Q: The target is a DUF669 domain-containing protein.

Target sequence: MPIIVKVTEAEIQEPIPEGLYKATVIAVEESTGNFGDYLKFRFEIIDGEQKGVSRTLVASKKIKVSSTGKTSKLYGIIKALTKVEPVMDDDFDVESLKGKACQILVKNGPTKDGITYQNITDVMPL

Starting minibinder: SDVSNEIEDFALRNGKLKTIVDFALSLYRERGVSRKEIEEGLRDFFELVVDNKEFLKKVLKEFRSQ

A model of the two together, with the target as the first chain:
């Protein structure tokens, strides 16, 4: 049995005020889980009091529109970062998203054991 | 832009049925998100990511029971 050491975010990041922040994509990583393949995006805040703070979000590797017109999370992220609609049945290079600017909405998630976790709940164009 | 984005983030990082229901309950109990919004977010997540109606039914049943 191999000895696998998972690199994790073991440290609790200090919370920042909830709200909108201008940010850029500084990293995109691939991973696989029980619900399929996904991407982990790291955003870095680029101005204001929280400049330099980074937060991550994950999104399934699915670029699609439902029958009711709802778009997948990754579809919305690409649209926000590139300002163009993803093209159906085309390949998209997610590495091209690095360096792109956006606004991220940071909100507090549930508190567990006295620790409030923060999420990026939306990615929007500048 | 809504609850489904948060559910997707949590589920993909944690990957378990039980933790999805527990997270949904915490959105209701701790953050005050309405049950309607949470259920809509769950439906969107399962439609756009998992595409499994039976699994969605099981999650919704468990969420509603608590």
């Amino acid at each position: 049995m191999p000895i696998i050491v998972k690199v994790t975010e073991a440290e609790i990041q200090e919370p920042i005020p909830e709200g909108l922040y201008k940010a850029t994509v500084i990293a995109v990583e691939e991973s696989t889980g029980n619900f399929g393949d996904y991407l982990k995006f790291r955003f870095e805040i680029i101005d204001g009091e929280q400049k330099g703070v980074s937060r991550t979000l994950v999104a399934s590797k699915k670029i699609k529109v439902s029958s009711t017109g709802k778009t997948s999370k990754l579809y919305g992220i690409i649209k926000a970062l590139t300002k163009v609609e993803p093209v159906m049945d085309d390949d998209f290079d997610v590495e091209s998203l690095k360096g792109k600017a956006c606004q991220i909405l940071v909100k507090n998630g549930p508190t567990k054991d006295g620790i409030t976790y923060q999420n990026i709940t939306d990615v929007m164009p500048l | 832009s809504d609850v489904s984005n948060e559910i997707e983030d949590f589920a993909l990082r944690n990957g378990k049925l039980k933790t999805i229901v527990d997270f949904a309950l915490s959105l209701y109990r701790e953050r005050g998100v309405s049950r309607k919004e949470i259920e809509e977010g769950l439906r969107d997540f399962f439609e756009l990511v998992v595409d499994n109606k039976e699994f969605l039914k099981k999650v919704l049943k468990e969420f509603r029971s608590q």

All structures and mutation effects here are computed predictions, not measurements.

Are binder mutations E8S and R13Y, both in helix 1, tolerated without loss of affinity?

A: No, predicted affinity falls. Binder E8 hydrogen-bonds to the backbone of target S60 and rests against target K73, whereas serine makes no steady contact. Y13 touches target Y38 and V58 but gives up arginine's hydrogen bonds to target T56, and the pose shifts. Either loss could matter. The starting design remains the current lead.

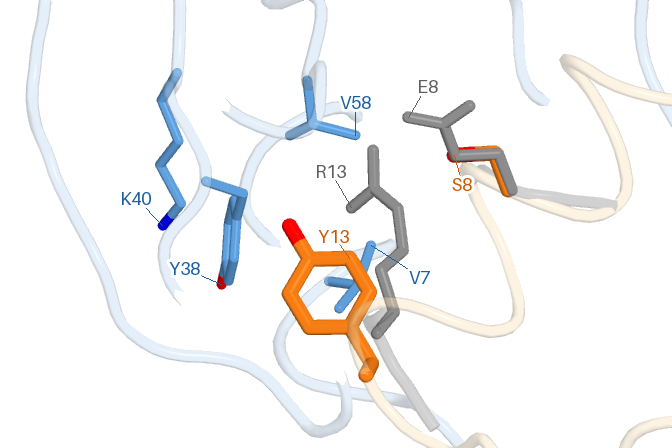
R13Y and E8S near target Y38, K40 and V58, with the old binder laid onto the new pose, old side chains gray, new ones orange and target residues blue. In every panel, a dashed line is a polar contact in that particular model; the description keeps to bonds found in a majority of the models.

Q: So if I introduce A11Y and L12F in helix 1, does binding go down?

A: Yes, it is predicted to drop. Y11 touches target F35, as alanine does. Binder L12 lies against target Y38, V58, A59 and S60, but phenylalanine loses V58 and A59, suggesting that a rigid ring fits this surface less well.

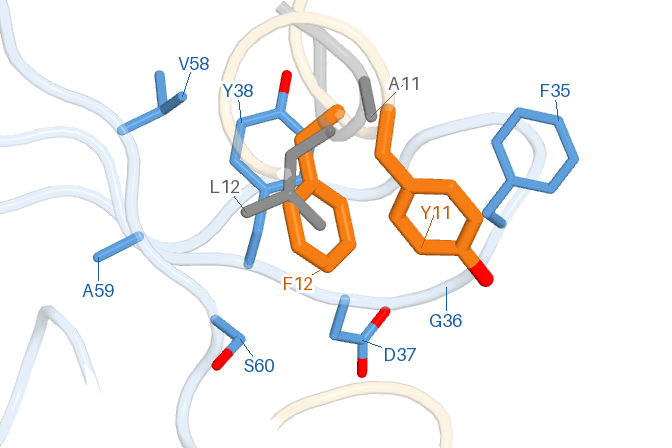
L12F and A11Y beside target F35, Y38, V58, A59 and S60.

Q: What is the expected binding outcome of D9S and R13I in helix 1?

A: Probably improved binding. S9 hydrogen-bonds to target K73, replacing aspartate's salt bridge there and its contacts with target V58. I13 keeps touching V58 and loses the bonds to target T56, but removes a positive charge near target K40. Relieving that repulsion may help, though neither mutation is tested alone. This candidate becomes the current lead.

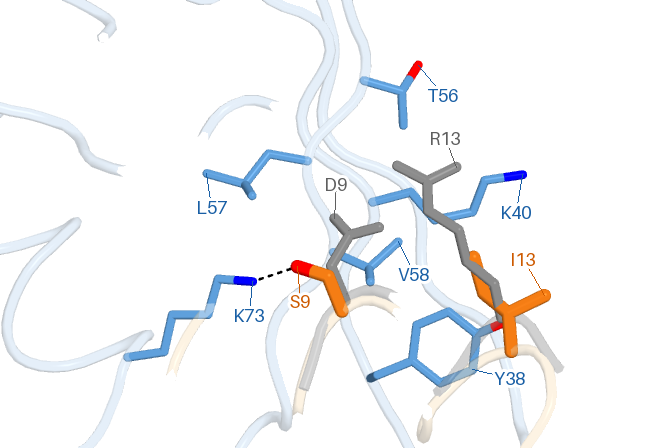
D9S and R13I with target K40, T56, V58 and K73.

Q: I'm curious whether K16E, in the loop after helix 1, and E37K, in helix 3, leave the target bound more firmly than the current lead does.

A: Yes, more firmly, by prediction. Binder residue 16 only grazes target N34 before and after, and residue 37 has no steady contact, so direct contacts don't explain the gain. Elsewhere, binder E8 and E47 gain hydrogen bonds to target S60 and S67, respectively, while some other contacts fade. Both mutations carry forward.

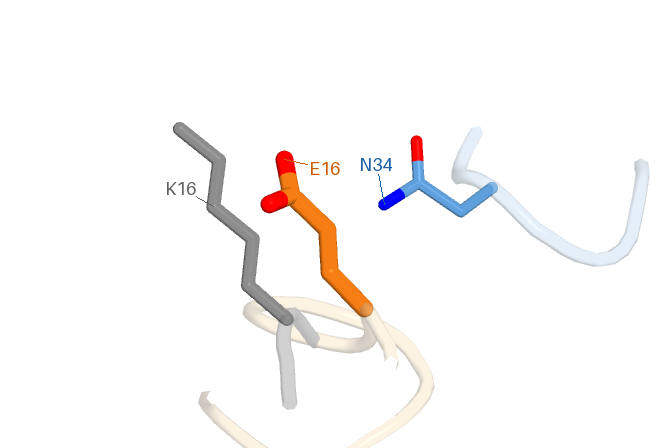
K16E beside target N34.

Q: Is the candidate with F45V in helix 3 and F55S in helix 4 better, worse or the same for binding?

A: Worse, in the model. Both binder phenylalanines lean on target F35, and neither smaller replacement keeps a steady target contact. This probably strips away part of the hydrophobic pocket around that ring.

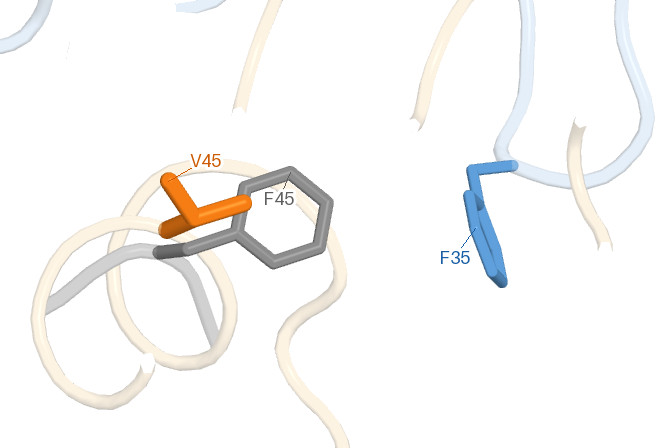
F45V beside target F35.

Q: Predict the direction in which I13Y in helix 1 and E16Q in the loop shift affinity.

A: Downward; predicted affinity drops. Y13 touches target V58, as isoleucine does, while residue 16 loses its charge and brushes target F35 instead of N34. Binder F45 leaves F35 and binder A11 meets it. These small changes offer no clear cause.

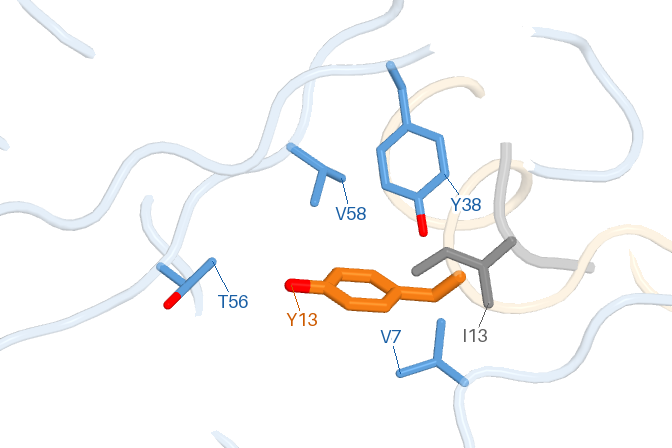
I13Y among target V7, Y38, T56 and V58.

Q: Are N5D in helix 1 and E47D in helix 3 tolerated without loss of affinity?

A: Yes, with predicted affinity about unchanged. D5 rests against target K73 just as asparagine does. The shorter D47 keeps its backbone hydrogen bond to target K64 but loses target S66 and S67, so those contacts may be dispensable. The current lead stays as it is.

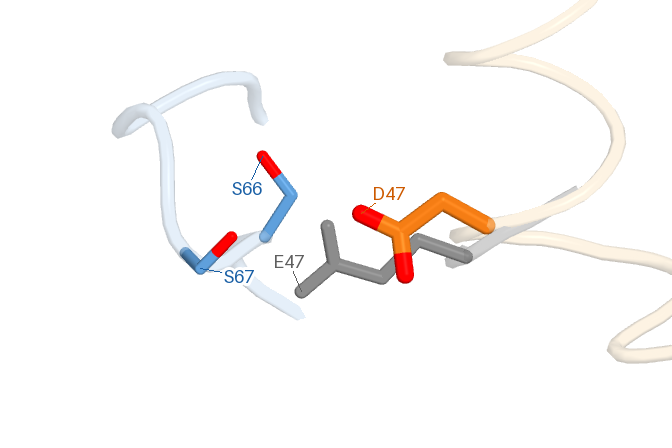
E47D near target S66 and S67.

Q: If I introduce D44R, F45S and L48M in helix 3, does binding go down?

A: Yes, modelled binding drops sharply. R44 still touches target K70 and adds a hydrogen bond to the backbone of target T71, but puts a positive charge beside a lysine. S45 loses target F35. M48 keeps target K64, S66 and S72 but lacks leucine's contacts with V65 and K70. Any of these could contribute.

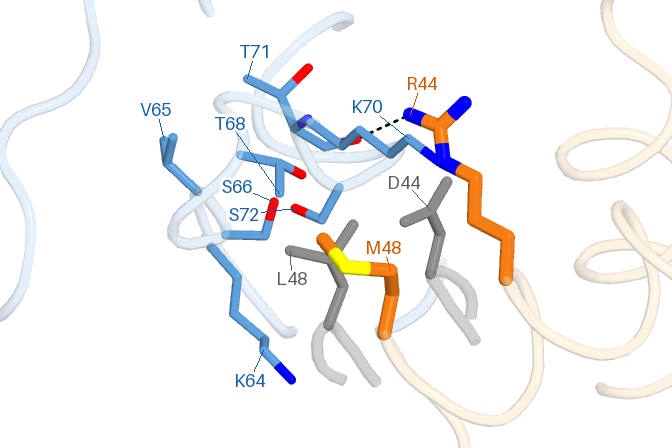
L48M and D44R with target K64, V65, S66, K70, T71 and S72.

Q: What is the expected outcome of loop mutation E16V with D44E and F45I in helix 3?

A: Probably much weaker binding. In the current lead, E16 grazes target N34, D44 touches target K70 and F45 touches target F35. The candidate cannot be placed reliably on the target, so there are no new contacts to explain the loss.

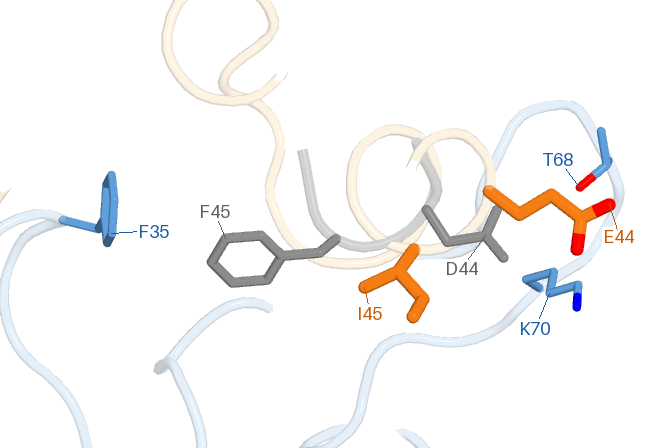
D44E and F45I, laid onto the earlier design's pose, near target F35, T68 and K70.

Q: Would N5L in helix 1 and L48D in helix 3 leave the target bound more firmly?

A: No, far less firmly, by prediction. L5 stays against target K73 and adds a backbone hydrogen bond to it. Binder L48 nestles among target K64, V65, S66, K70 and S72, while aspartate keeps only S66. Although this target loop is largely polar, it seems to favor a bulky nonpolar partner, which can lie along the carbon portions of its side chains.

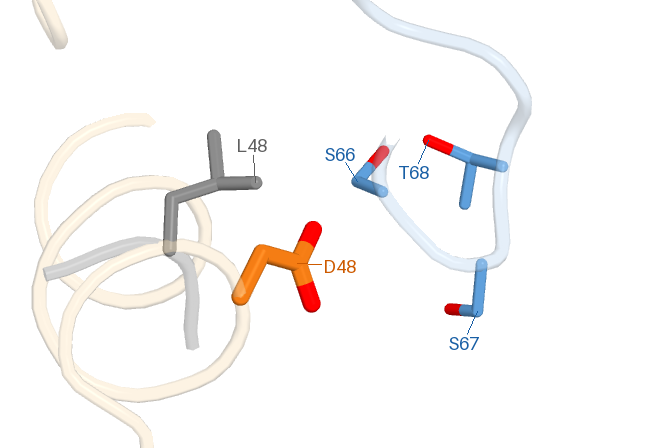
L48D near target S66, S67 and T68, with the old binder laid onto the new pose.

Q: Is S1Y at the N-terminus, with V49Q and V50L in helix 3, better, worse or the same as the current lead?

A: Worse for predicted binding. Y1 loses serine's faint contact with target T121. Q49 turns valine's contact with target S60 into a hydrogen bond and reaches target K62, K64 and S72. L50 keeps target F35 and adds K62. However, binder F45 loses F35, and binder E47 loses target K64 and S66, so the larger residues may gain contacts at their neighbors' expense.

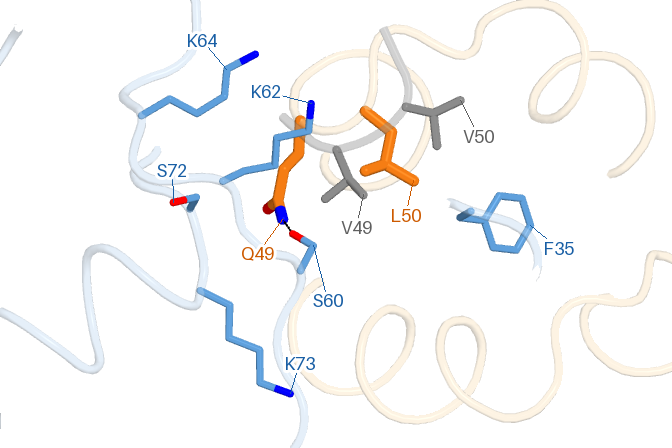
V49Q and V50L with target F35, S60, K62, K64 and S72.

Q: Which way do L12P in helix 1 and G15A in the following loop shift affinity?

A: Steeply downward, in the prediction. P12 keeps target V58 and gains a backbone hydrogen bond with target N34, but loses target Y38, A59 and S60. Proline also tends to disrupt helices. A15 touches target N34 and F35 but lacks glycine's backbone bond to N34.

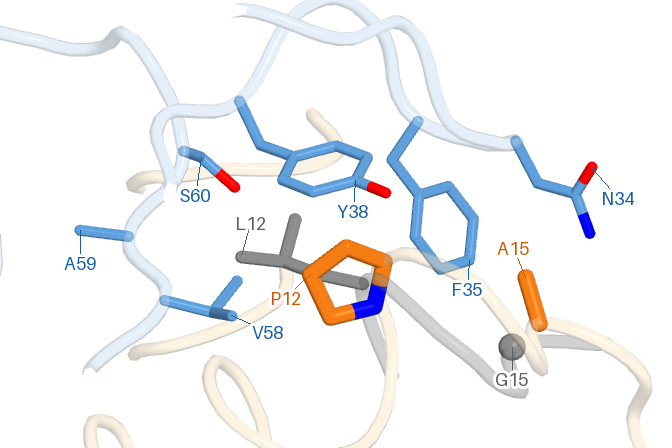
L12P and G15A with target N34, F35, Y38, V58, A59 and S60.

Q: Are E16A in the loop and F55L in helix 4 tolerated without loss of affinity?

A: No, predicted affinity declines. A16 skims target F35 instead of N34, and L55 loses phenylalanine's contact with F35. Binder E47 also loses its hydrogen bonds to target S67. The missing ring, the missing charge or both could be responsible.

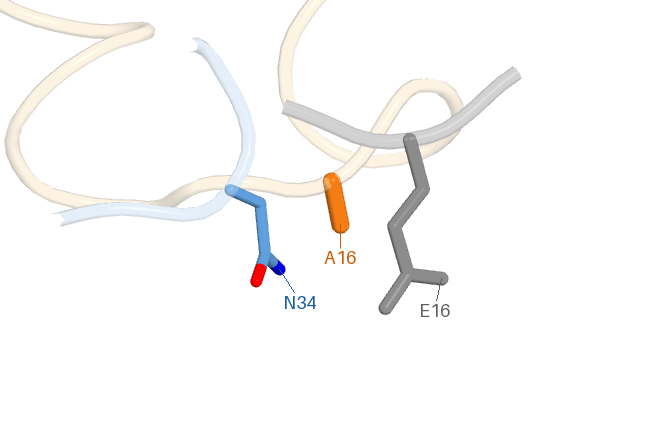
E16A beside target N34.

Q: So if I introduce A11E and L12V in helix 1, does binding go down?

A: Yes, it is expected to fall a long way. Binder A11 brushes target F35, and L12 covers target Y38, V58, A59 and S60. Neither replacement holds a steady contact, and the pose shifts. Valine may be too short, and glutamate may be poorly suited to an aromatic neighbor.

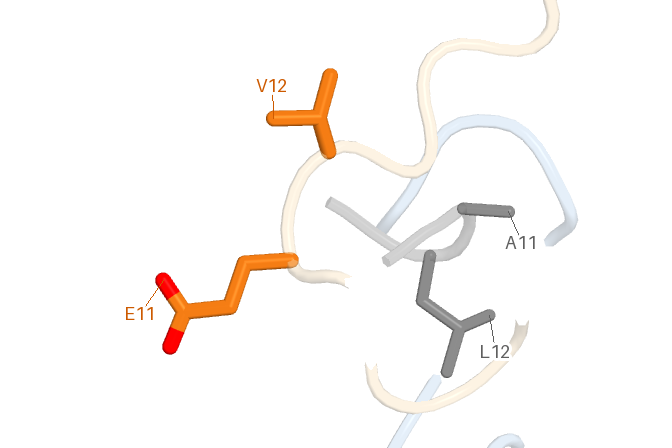
L12V and A11E, with the old binder laid onto the new pose and no target residue close enough to draw.

Q: What is the expected outcome of I38V and L48F in helix 3, with D51G in the next loop?

A: Probably improved binding. F48 keeps leucine's contacts with target K64, V65, S66 and K70, trades S72 for T71, and adds a backbone hydrogen bond to K64. Binder F46 takes over from F45 against target F35. The new ring may suit the target loop, but residues 38 and 51, with no steady contact before or after, could help indirectly. This candidate becomes the current lead.

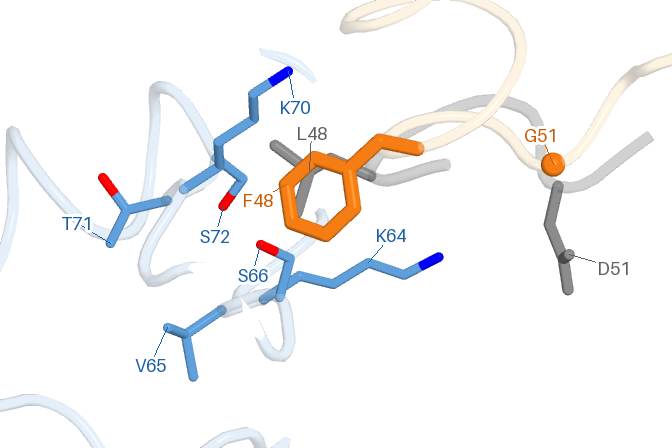
L48F and D51G with target K64, V65, S66, K70, T71 and S72.

Q: I'm curious whether L12F in helix 1 and G15T in the loop leave the target bound more firmly.

A: No, less firmly, in the model. F12 keeps target Y38 and reaches S60, but again loses V58 and A59. T15 replaces glycine's backbone bond to target N34 with a side-chain bond and touches target F35. Farther off, binder F48 loses target K64. The repeated pattern suggests that leucine fits position 12 better.

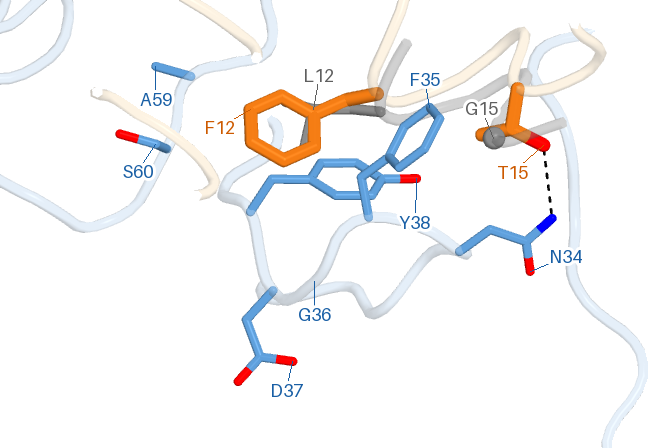
L12F and G15T with target N34, F35, Y38, A59 and S60.

Q: Is F45L in helix 3 with F55L in helix 4 better, worse or the same?

A: Far worse for predicted binding. Binder F45 now only grazes target S60, and L45 has no steady contact, while L55 still touches target F35. Binder V49 loses its packing against target K62 and S72. These changes hardly explain so large a drop; the rings may also support the binder's own core.

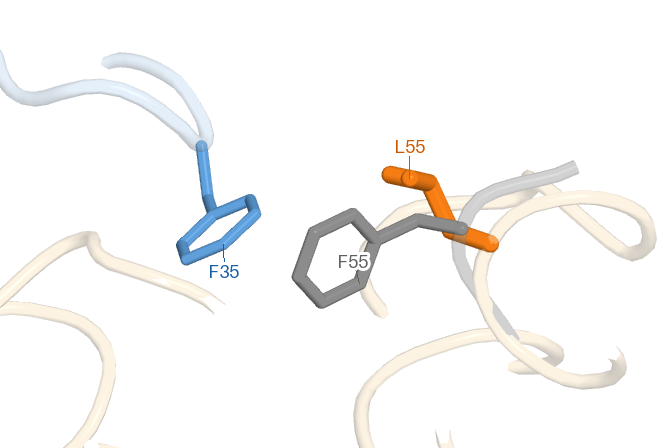
F55L beside target F35.

Q: Predict the direction in which E16K in the loop and F55Y in helix 4 shift affinity.

A: Downward; predicted affinity drops greatly. K16 brushes target F35 instead of N34, Y55 stays against F35, and binder V49 again loses target K62 and S72. The contacts give no clear cause, though reversing the charge or burying tyrosine's hydroxyl could be costly.

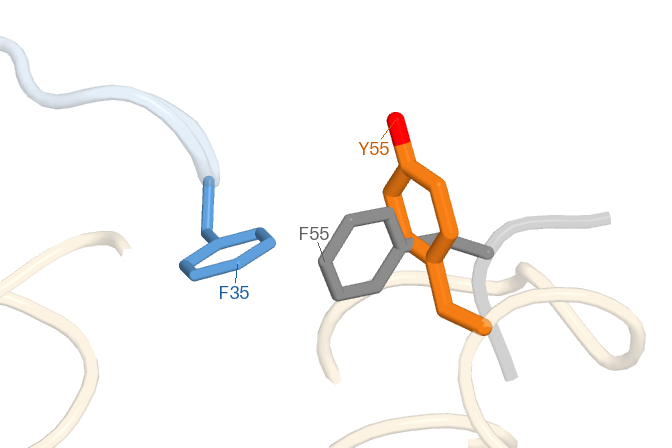
F55Y beside target F35.

Q: Which design comes out best overall?

A: The one carrying D9S, R13I, K16E, E37K, I38V, L48F and D51G. Its predicted binding is far better than the starting design's, and its interface is modelled with confidence.

Final sequence: SDVSNEIESFALINGELKTIVDFALSLYRERGVSRKKVEEGLRDFFEFVVGNKEFLKKVLKEFRSQ

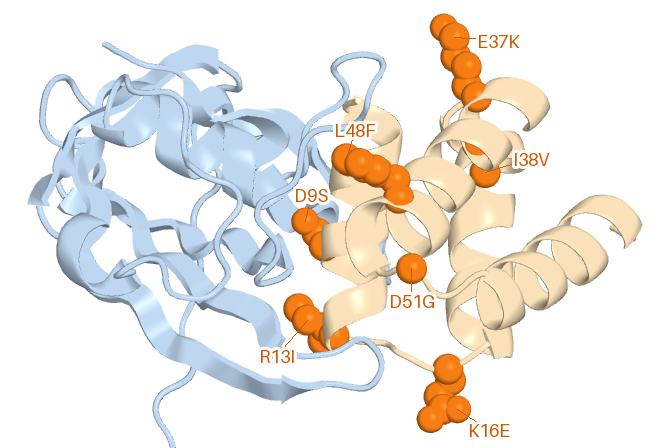
The whole final complex, with the target pale blue, the binder pale orange and side chains that differ from the start as orange spheres.

Q: What does this target want from a binder?

A: The predictions favor nonpolar contact at three target patches. The strand surface at Y38, V58 and A59 takes binder L12, with I13 alongside. Target F35 sits among binder A11, I20, F46, V50 and F55. The target loop from K62 to S72 takes a large hydrophobic residue at binder position 48, phenylalanine in the best design, beside a compact V49.

Around these patches, the favored design has polar N5, E8 and S9 against target K73, acidic D44 paired with target K70, and G15 bonding through its backbone to target N34. It also keeps E16 and F45, despite their slight direct contact.

The predictions disfavor candidates with phenylalanine, valine or proline at binder position 12, tyrosine at 13, aspartate or methionine at 48, or replacements for E16, F45 or F55. Because every candidate combines mutations, these preferences at single positions remain inferences.